# Editing a minibinder against a Bro-N domain-containing protein

The target is a Bro-N domain-containing protein from Rhodovastum atsumiense, possibly a single domain of it. The site centres on a strand near its N-terminus, with the preceding loop and neighbouring strands.

Target sequence: MDDVMGSIEVQPTVAVTFRGRGDKPVPVHLFVKAGRRWIVASDICRILGIRTDTVTQLVPEPHRSHATVLSKGSVQSVTTITEQGFALLVAQSPKLAAKTLQEWMTAEALPSVLKAPKPKAPATQGELF

The starting minibinder, 85 residues long: NEYVYEFEGVEIIYEENYVEVRAPTKKPGIEIEFAVFYRDKNGKLLDKEKSLKQIKKYAEEYMPEYADEIVKQFEKYLKEEEENQ

In silico complex, binder last:
Amino acid sequence: MDDVMGSIEVQPTVAVTFRGRGDKPVPVHLFVKAGRRWIVASDICRILGIRTDTVTQLVPEPHRSHATVLSKGSVQSVTTITEQGFALLVAQSPKLAAKTLQEWMTAEALPSVLKAPKPKAPATQGELF
Amino acid sequence: NEYVYEFEGVEIIYEENYVEVRAPTKKPGIEIEFAVFYRDKNGKLLDKEKSLKQIKKYAEEYMPEYADEIVKQFEKYLKEEEENQ
């Protein structure tokens, strides 16, 4: 059995910022694992104004899972959902922002995680430092 | 106490037991984030070669233009931590 502490893998994420009207920007963390796109549920819950334990009630497996990610400044085990899980949460939300969130997820967030944009080009390094 | 190394908008942040890396992308509002443990839950240094291999893998996959510098800085940090252990 490999050393569990030395083998804890933290799932890399792409953080895509959602900017609702009048609301504070919220980074939504996404990743690809086993050919599926996953979304950190608490980021969605913050936007929709729902509790994260509601995710367990509304989103069944296999559209709900867990991952270890860097979130909110620390490494945490978090609940994750698929695109289908996300659709279930949005469908139940009375919040006006839910339509905007759904459109943004489809147009920007989900595409970005499959093919993350390239990092910024390096500046002229070493000549200024 | 937290230690931060920054270059070209990339942040390398050393926490007690893991390092985190945050890097902007060409698309505003989209950022890559990952972390690698270098100490176990008791604060003991992990195998440096394994930690370096892991951070190199993530950096090359997600931010290849920065990977050499990230690995260099992490290796330098781990050598200093080893000396203080």

Every structure and outcome here is computed, and none is measured. Each mutant is made from the running best, initially the starting design, and compared with it. All edits are to the binder.

## 1. E33D

If E33D were the only difference from the running best, would predicted binding stay the same?

No, it would fall sharply. E33, on the binder's fourth strand, pairs its backbone with target T13 and hydrogen-bonds to target H29. With aspartate, no reliable complex emerges. Aspartate is shorter and a poor strand former, so it may unsettle the pairing.

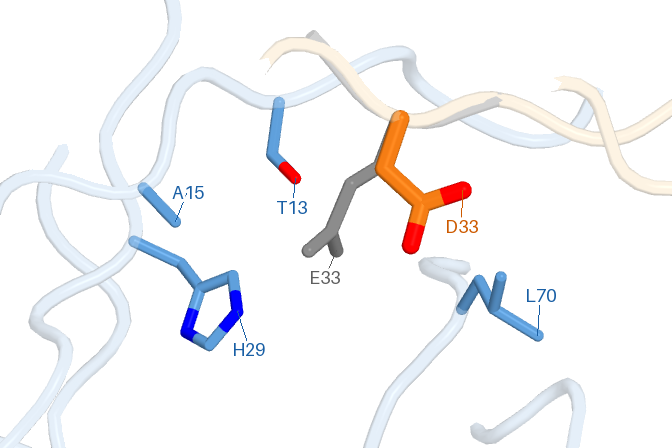
E33D near target T13, A15, H29 and L70, with the old side chain gray, the new one orange and target residues blue. Only one of the repeated predictions is pictured each time, with dashes for its possible hydrogen bonds; only those that persist from model to model count as bonds in the text.

## 2. K41H

Should K41H be considered a downgrade?

No, it is predicted to be a lateral move, and it is not kept. Loop residue K41 has no consistent target contact, and histidine only grazes target M5. Binder Y58 also gains contact with target V10, to no evident benefit.

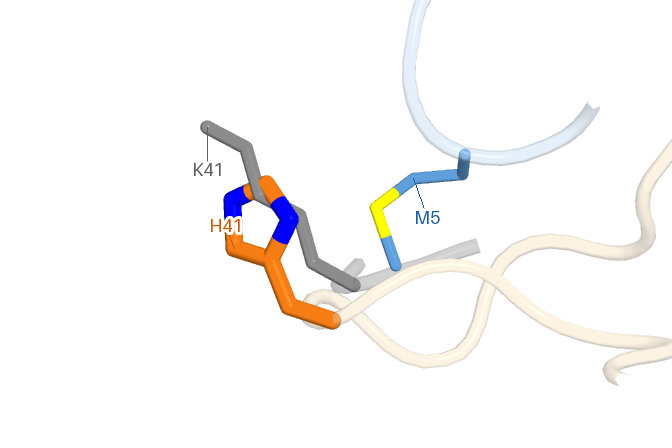
K41H beside target M5.

## 3. Y18W and E31F

Are Y18W and E31F together bad news for predicted binding?

Yes, it suffers badly. Y18, on the binder's third strand, rests against target V75 and hydrogen-bonds to its backbone, while E31, on the fourth, pairs with the backbone of target A15. The mutant has no dependable placement, and this result alone cannot divide the blame.

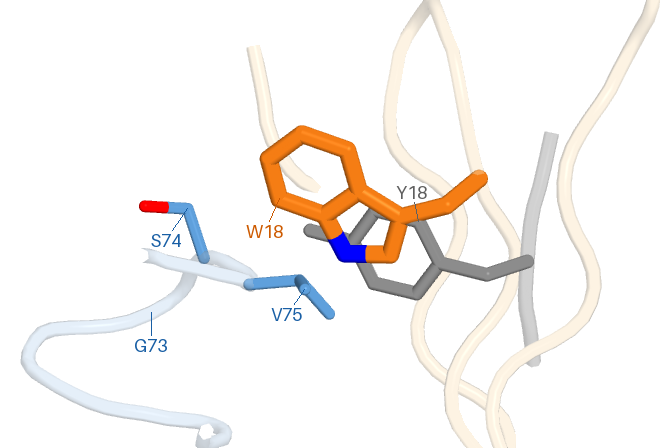
Y18W near target G73, S74 and V75, with the mutant laid onto the earlier pose.

## 4. Y18K

Would you expect Y18K to help the binder engage the target?

No, it should hinder engagement. Lysine still lies against target V75, but its hydrogen bond goes to the backbone of target G73. Binder K57 gains a salt bridge with target E9, while the binder's K26, K27 and E33 lose their links to target K118, P117 and H29, respectively. A flexible, charged chain probably covers valine less well than a ring does.

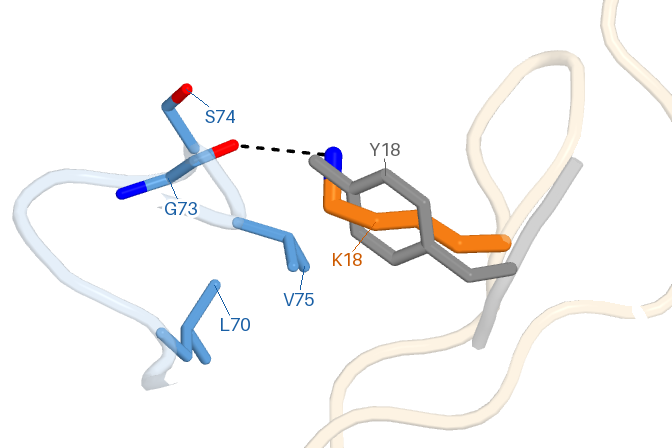
Y18K near target L70, G73, S74 and V75.

## 5. E33L

Does E33L push predicted affinity up or down?

Up, and this mutant becomes the running best. Leucine keeps the backbone pairing with target T13 and trades the hydrogen bond to target H29 for contact with target L70. Together with E33D, this suggests that the position prefers a strand-compatible, nonpolar side chain to an acid.

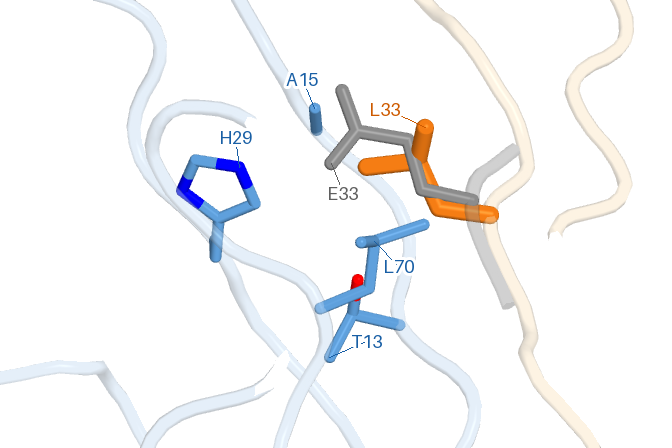
E33L among target T13, A15, H29 and L70.

## 6. E31F

Does E31F alone reduce predicted affinity?

Yes, it seems to drop steeply, and no trustworthy complex is found. This edit could therefore account for mutant 3, leaving the effect of Y18W unknown. E31 pairs with target A15 through its backbone, which phenylalanine could also do, so the contacts do not explain the loss.

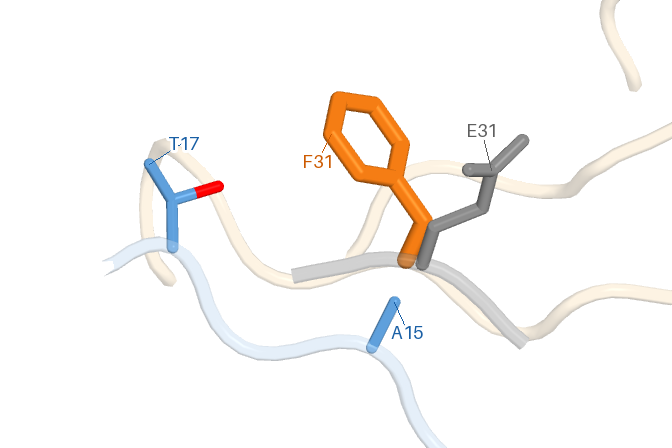
E31F near target A15 and T17.

## 7. P24L and K41D

If P24L and K41D were the only differences, would predicted binding stay the same?

No, it would decrease greatly. In the running best, P24 at the end of the binder's third strand makes a backbone hydrogen bond with target K120, while K41 has no lasting contact. The mutant cannot be placed reliably. Losing proline's rigidity may matter, but so may the charge reversal.

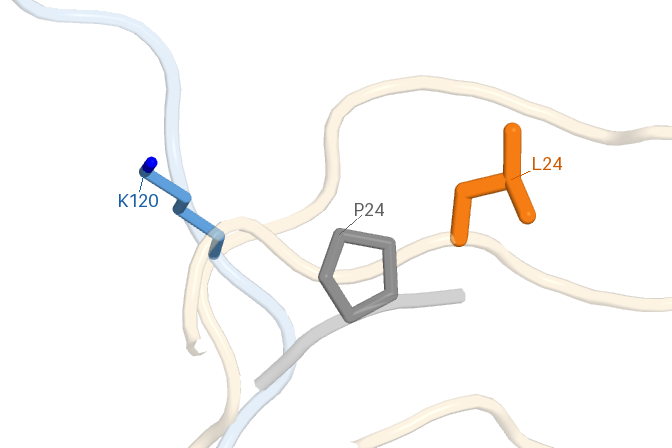
P24L near target K120, with the mutant laid onto the earlier pose.

## 8. F37M and Y62N

Is the mutant with F37M and Y62N a downgrade?

Yes, it is predicted to be a large one. F37, on the binder's fourth strand, nestles against target I8, V10 and V75, whereas methionine only brushes target M5 and V75. Y62, on the first helix, covers target P12, which asparagine scarcely reaches. Binder Y18 shifts its hydrogen bond from target V75 to G73, and added contacts with target L70 and V10 do not compensate. Lost nonpolar coverage is the likely cause, though neither edit is isolated.

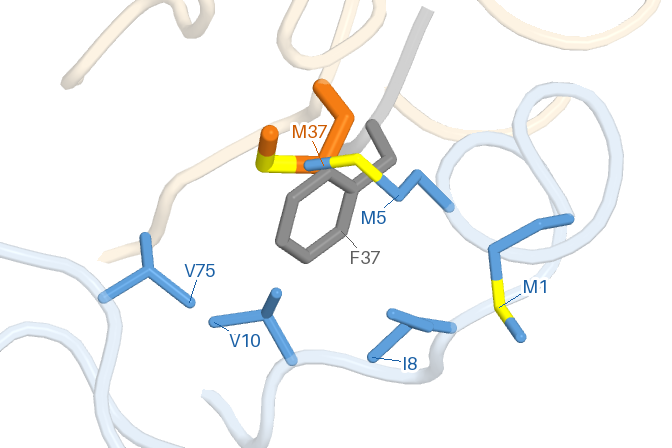
F37M near target M5, I8, V10 and V75.

## 9. E31R and Y58H

Do E31R and Y58H spell trouble for predicted binding?

Yes, serious trouble, with no credible complex remaining. Before the edits, E31 pairs with target A15, and Y58 on the binder's first helix lies against target P12 and hydrogen-bonds to the backbone of target V10. Histidine may be too short for that bond, and arginine reverses a charge. Either could be responsible.

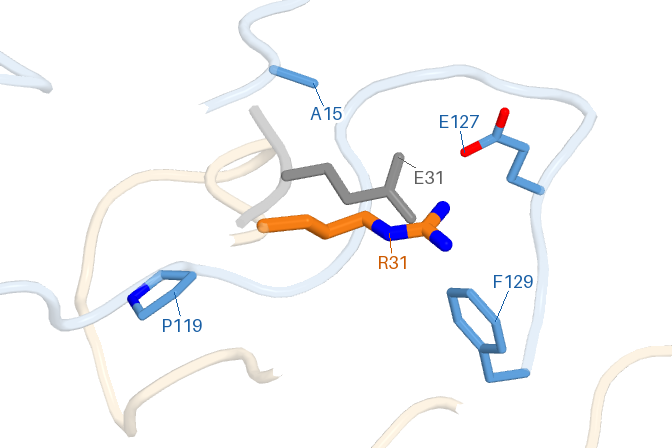
E31R with target A15, P119, E127 and F129.

## 10. T25V

Would you expect T25V to help engagement?

No, it should hinder it considerably. Loop residue T25 touches target P117, but valine has no stable contact and the binder shifts. The binder's E8 leaves target P122, and its Y18 and K26 lose hydrogen bonds to target V75 and K118. Since the two side chains are similar in shape, threonine's hydroxyl may help organise the loop.

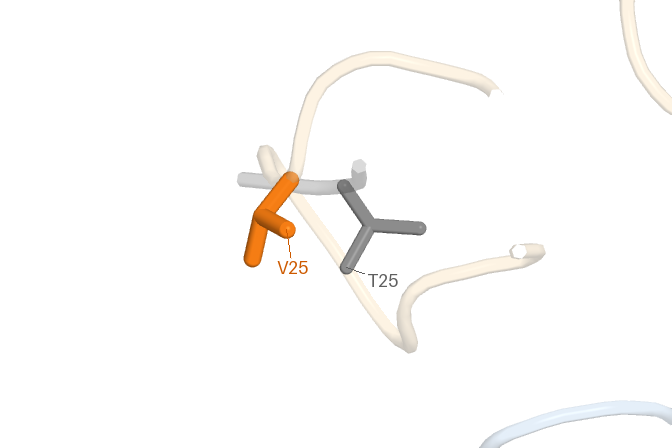
T25V, with the old binder laid onto the new pose and no target residue close enough to draw.

## 11. Y62F

Which way does Y62F push predicted affinity?

Neither way, it seems, so Y62 stays. Phenylalanine sits against target P12 just as tyrosine does. Aromatic rings stack well on proline, and the hydroxyl appears dispensable here.

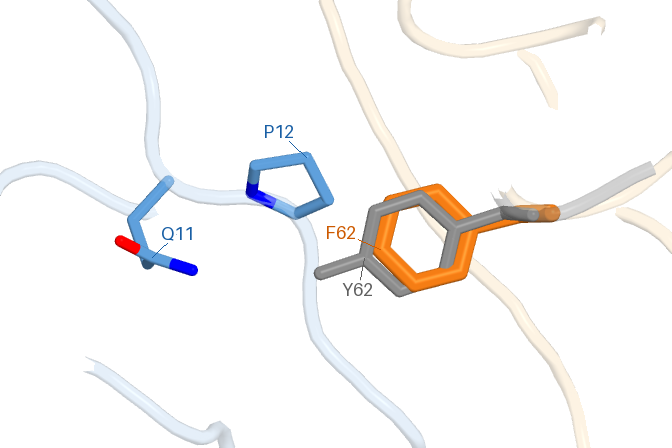
Y62F beside target Q11 and P12.

## 12. E31D and F34V

Do E31D and F34V reduce predicted affinity?

Yes, it seems to fall a long way, and the binder's placement becomes uncertain. Both lie on the fourth strand, where E31 pairs with target A15 and F34 contacts target P12. Aspartate may weaken the strand and valine may leave the proline uncovered, but their effects cannot be separated.

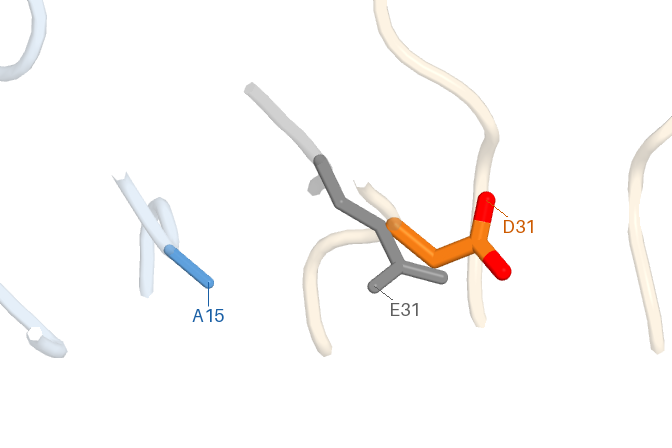
E31D near target A15, with the mutant laid onto the earlier pose.

## 13. R22K

With R22K as the only difference, would predicted binding stay the same?

Yes, roughly, and the edit is not carried forward. R22, on the binder's third strand, only skims target L70 and G73. Lysine keeps the charge but makes no regular contact, suggesting that those light touches contribute little.

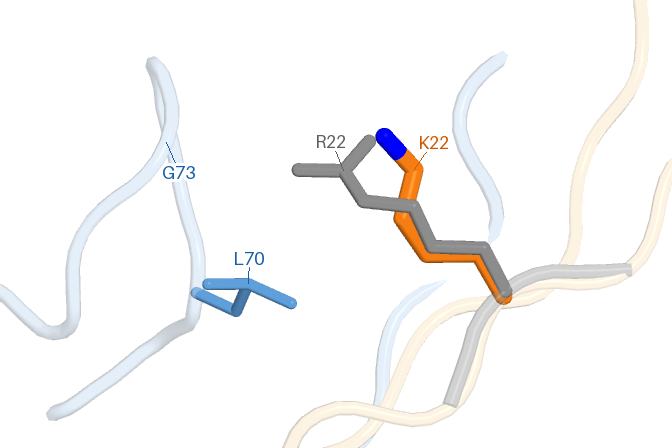
R22K near target L70 and G73.

## 14. T25V and A35R

Should T25V with A35R count as a downgrade?

Yes, a severe one in the prediction, which yields no reliable complex. In the running best, T25 meets target P117, and A35 on the fourth strand meets target V10. Arginine could crowd that nonpolar spot, but T25V is already damaging alone, so the case against A35R stays open.

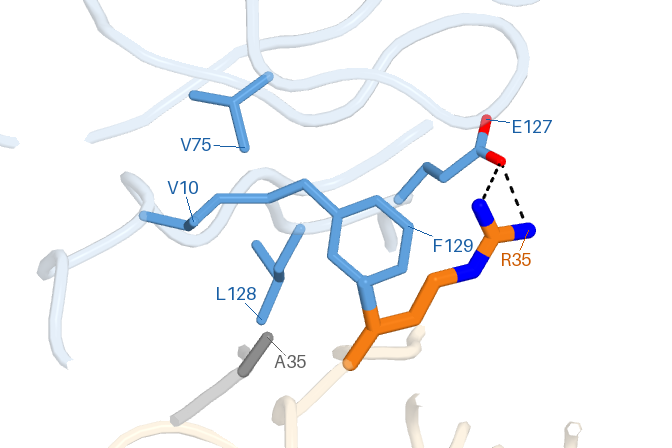
A35R with target V10, V75, E127, L128 and F129.

## 15. K27F

Is K27F bad news for predicted binding?

Yes, it suffers heavily, and the model finds no convincing arrangement. In the running best, loop residue K27 forms a salt bridge with target E108 and leans on target P117. Phenylalanine cannot make that bridge, and its rigid ring may fit poorly where lysine can bend.

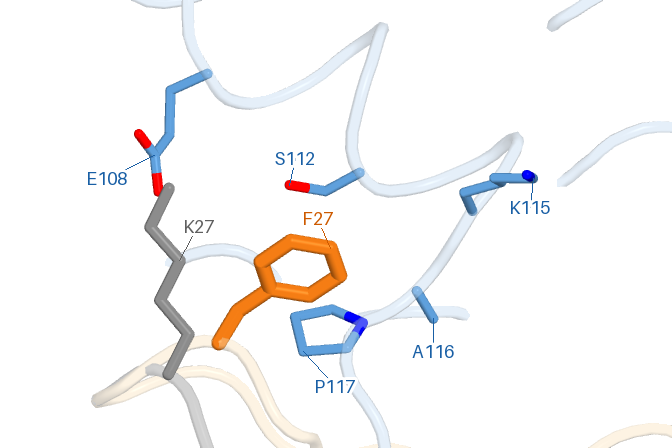
K27F near target E108, S112 and P117, with the mutant laid onto the earlier pose.

## 16. K27R and E31I

Would you expect K27R and E31I to help engagement?

No, they should hinder it greatly, again leaving no dependable complex. Arginine could in principle keep lysine's bridge to target E108, and isoleucine the backbone pairing with target A15. Every mutant that replaces E31 fares badly, which casts suspicion on E31I without clearing K27R.

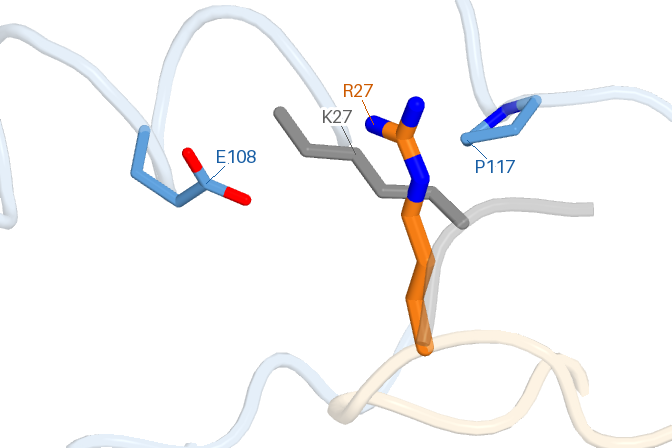
K27R near target E108 and P117, with the mutant laid onto the earlier pose.

## 17. I30V and S51T

Do I30V and S51T push predicted affinity up or down?

Up, and both are carried forward. I30, on the binder's fourth strand, contacts target V16 and P117, while valine keeps only V16. Position 51, in the first helix, has no persistent target contact before or after. The binder shifts, and its E8, T25 and K26 release target P122, P117 and K118. These losses do not explain the gain, and neither edit can be credited alone.

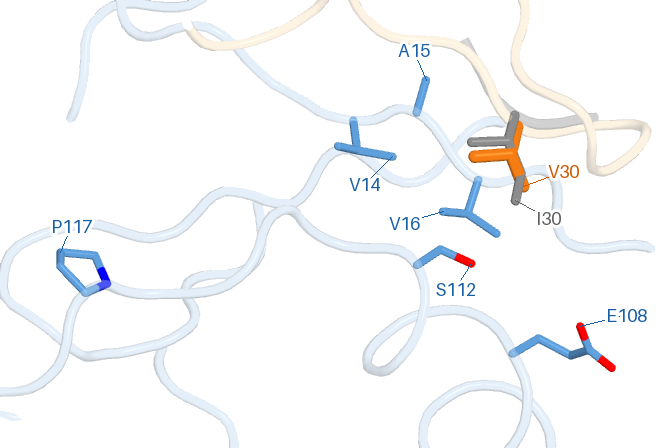
I30V near target V14, A15, V16 and P117.

## The resulting design

The best design overall is mutant 17, which carries I30V, E33L and S51T. It is predicted to bind far better than the start, with a confidently modelled interface.

Final sequence: NEYVYEFEGVEIIYEENYVEVRAPTKKPGVEILFAVFYRDKNGKLLDKEKTLKQIKKYAEEYMPEYADEIVKQFEKYLKEEEENQ

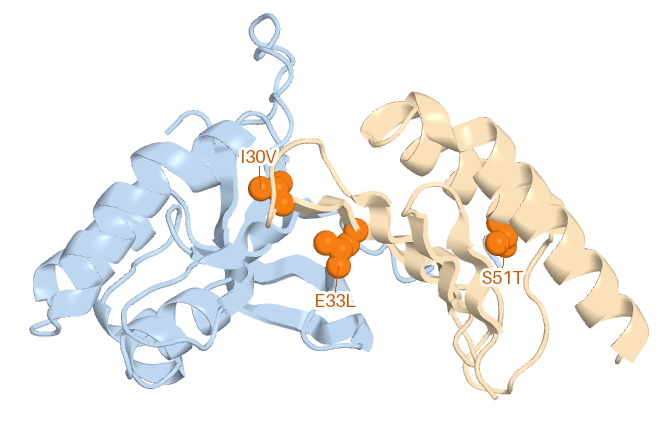
The whole final complex, with the target pale blue, the binder pale orange and the side chains that differ from the start as orange spheres.

## What this target wants

The predictions favor a binder strand paired with the target's, with the backbones of binder G29, E31 and L33 meeting target T17, A15 and T13. Position 33 does best with leucine, which ends up against target A15 and L70. Position 31 is safest as glutamate, although only phenylalanine is tried alone there. Nonpolar V30 covers target V16.

Beside that strand, the predictions favor aromatic side chains over nonpolar patches. Binder F34, Y58 and Y62 surround target P12, with phenylalanine serving equally at 62, and Y58 also hydrogen-bonds to target E9 and V10. Binder F37 covers target I8, V10 and V75, helped by small A35 at V10 and by Y18 at V75. Binder E20 adds contact with target L70, while positions 22 and 41 tolerate the lysine and histidine tried there.

The edits to avoid are aspartate at 33, phenylalanine at 31 or 27, lysine at 18, valine at 25, and removing the rings at 37 and 62 together. The binder loop around 25 to 27 is sensitive to editing, even though the final model does without its contacts to the target's C-terminal tail.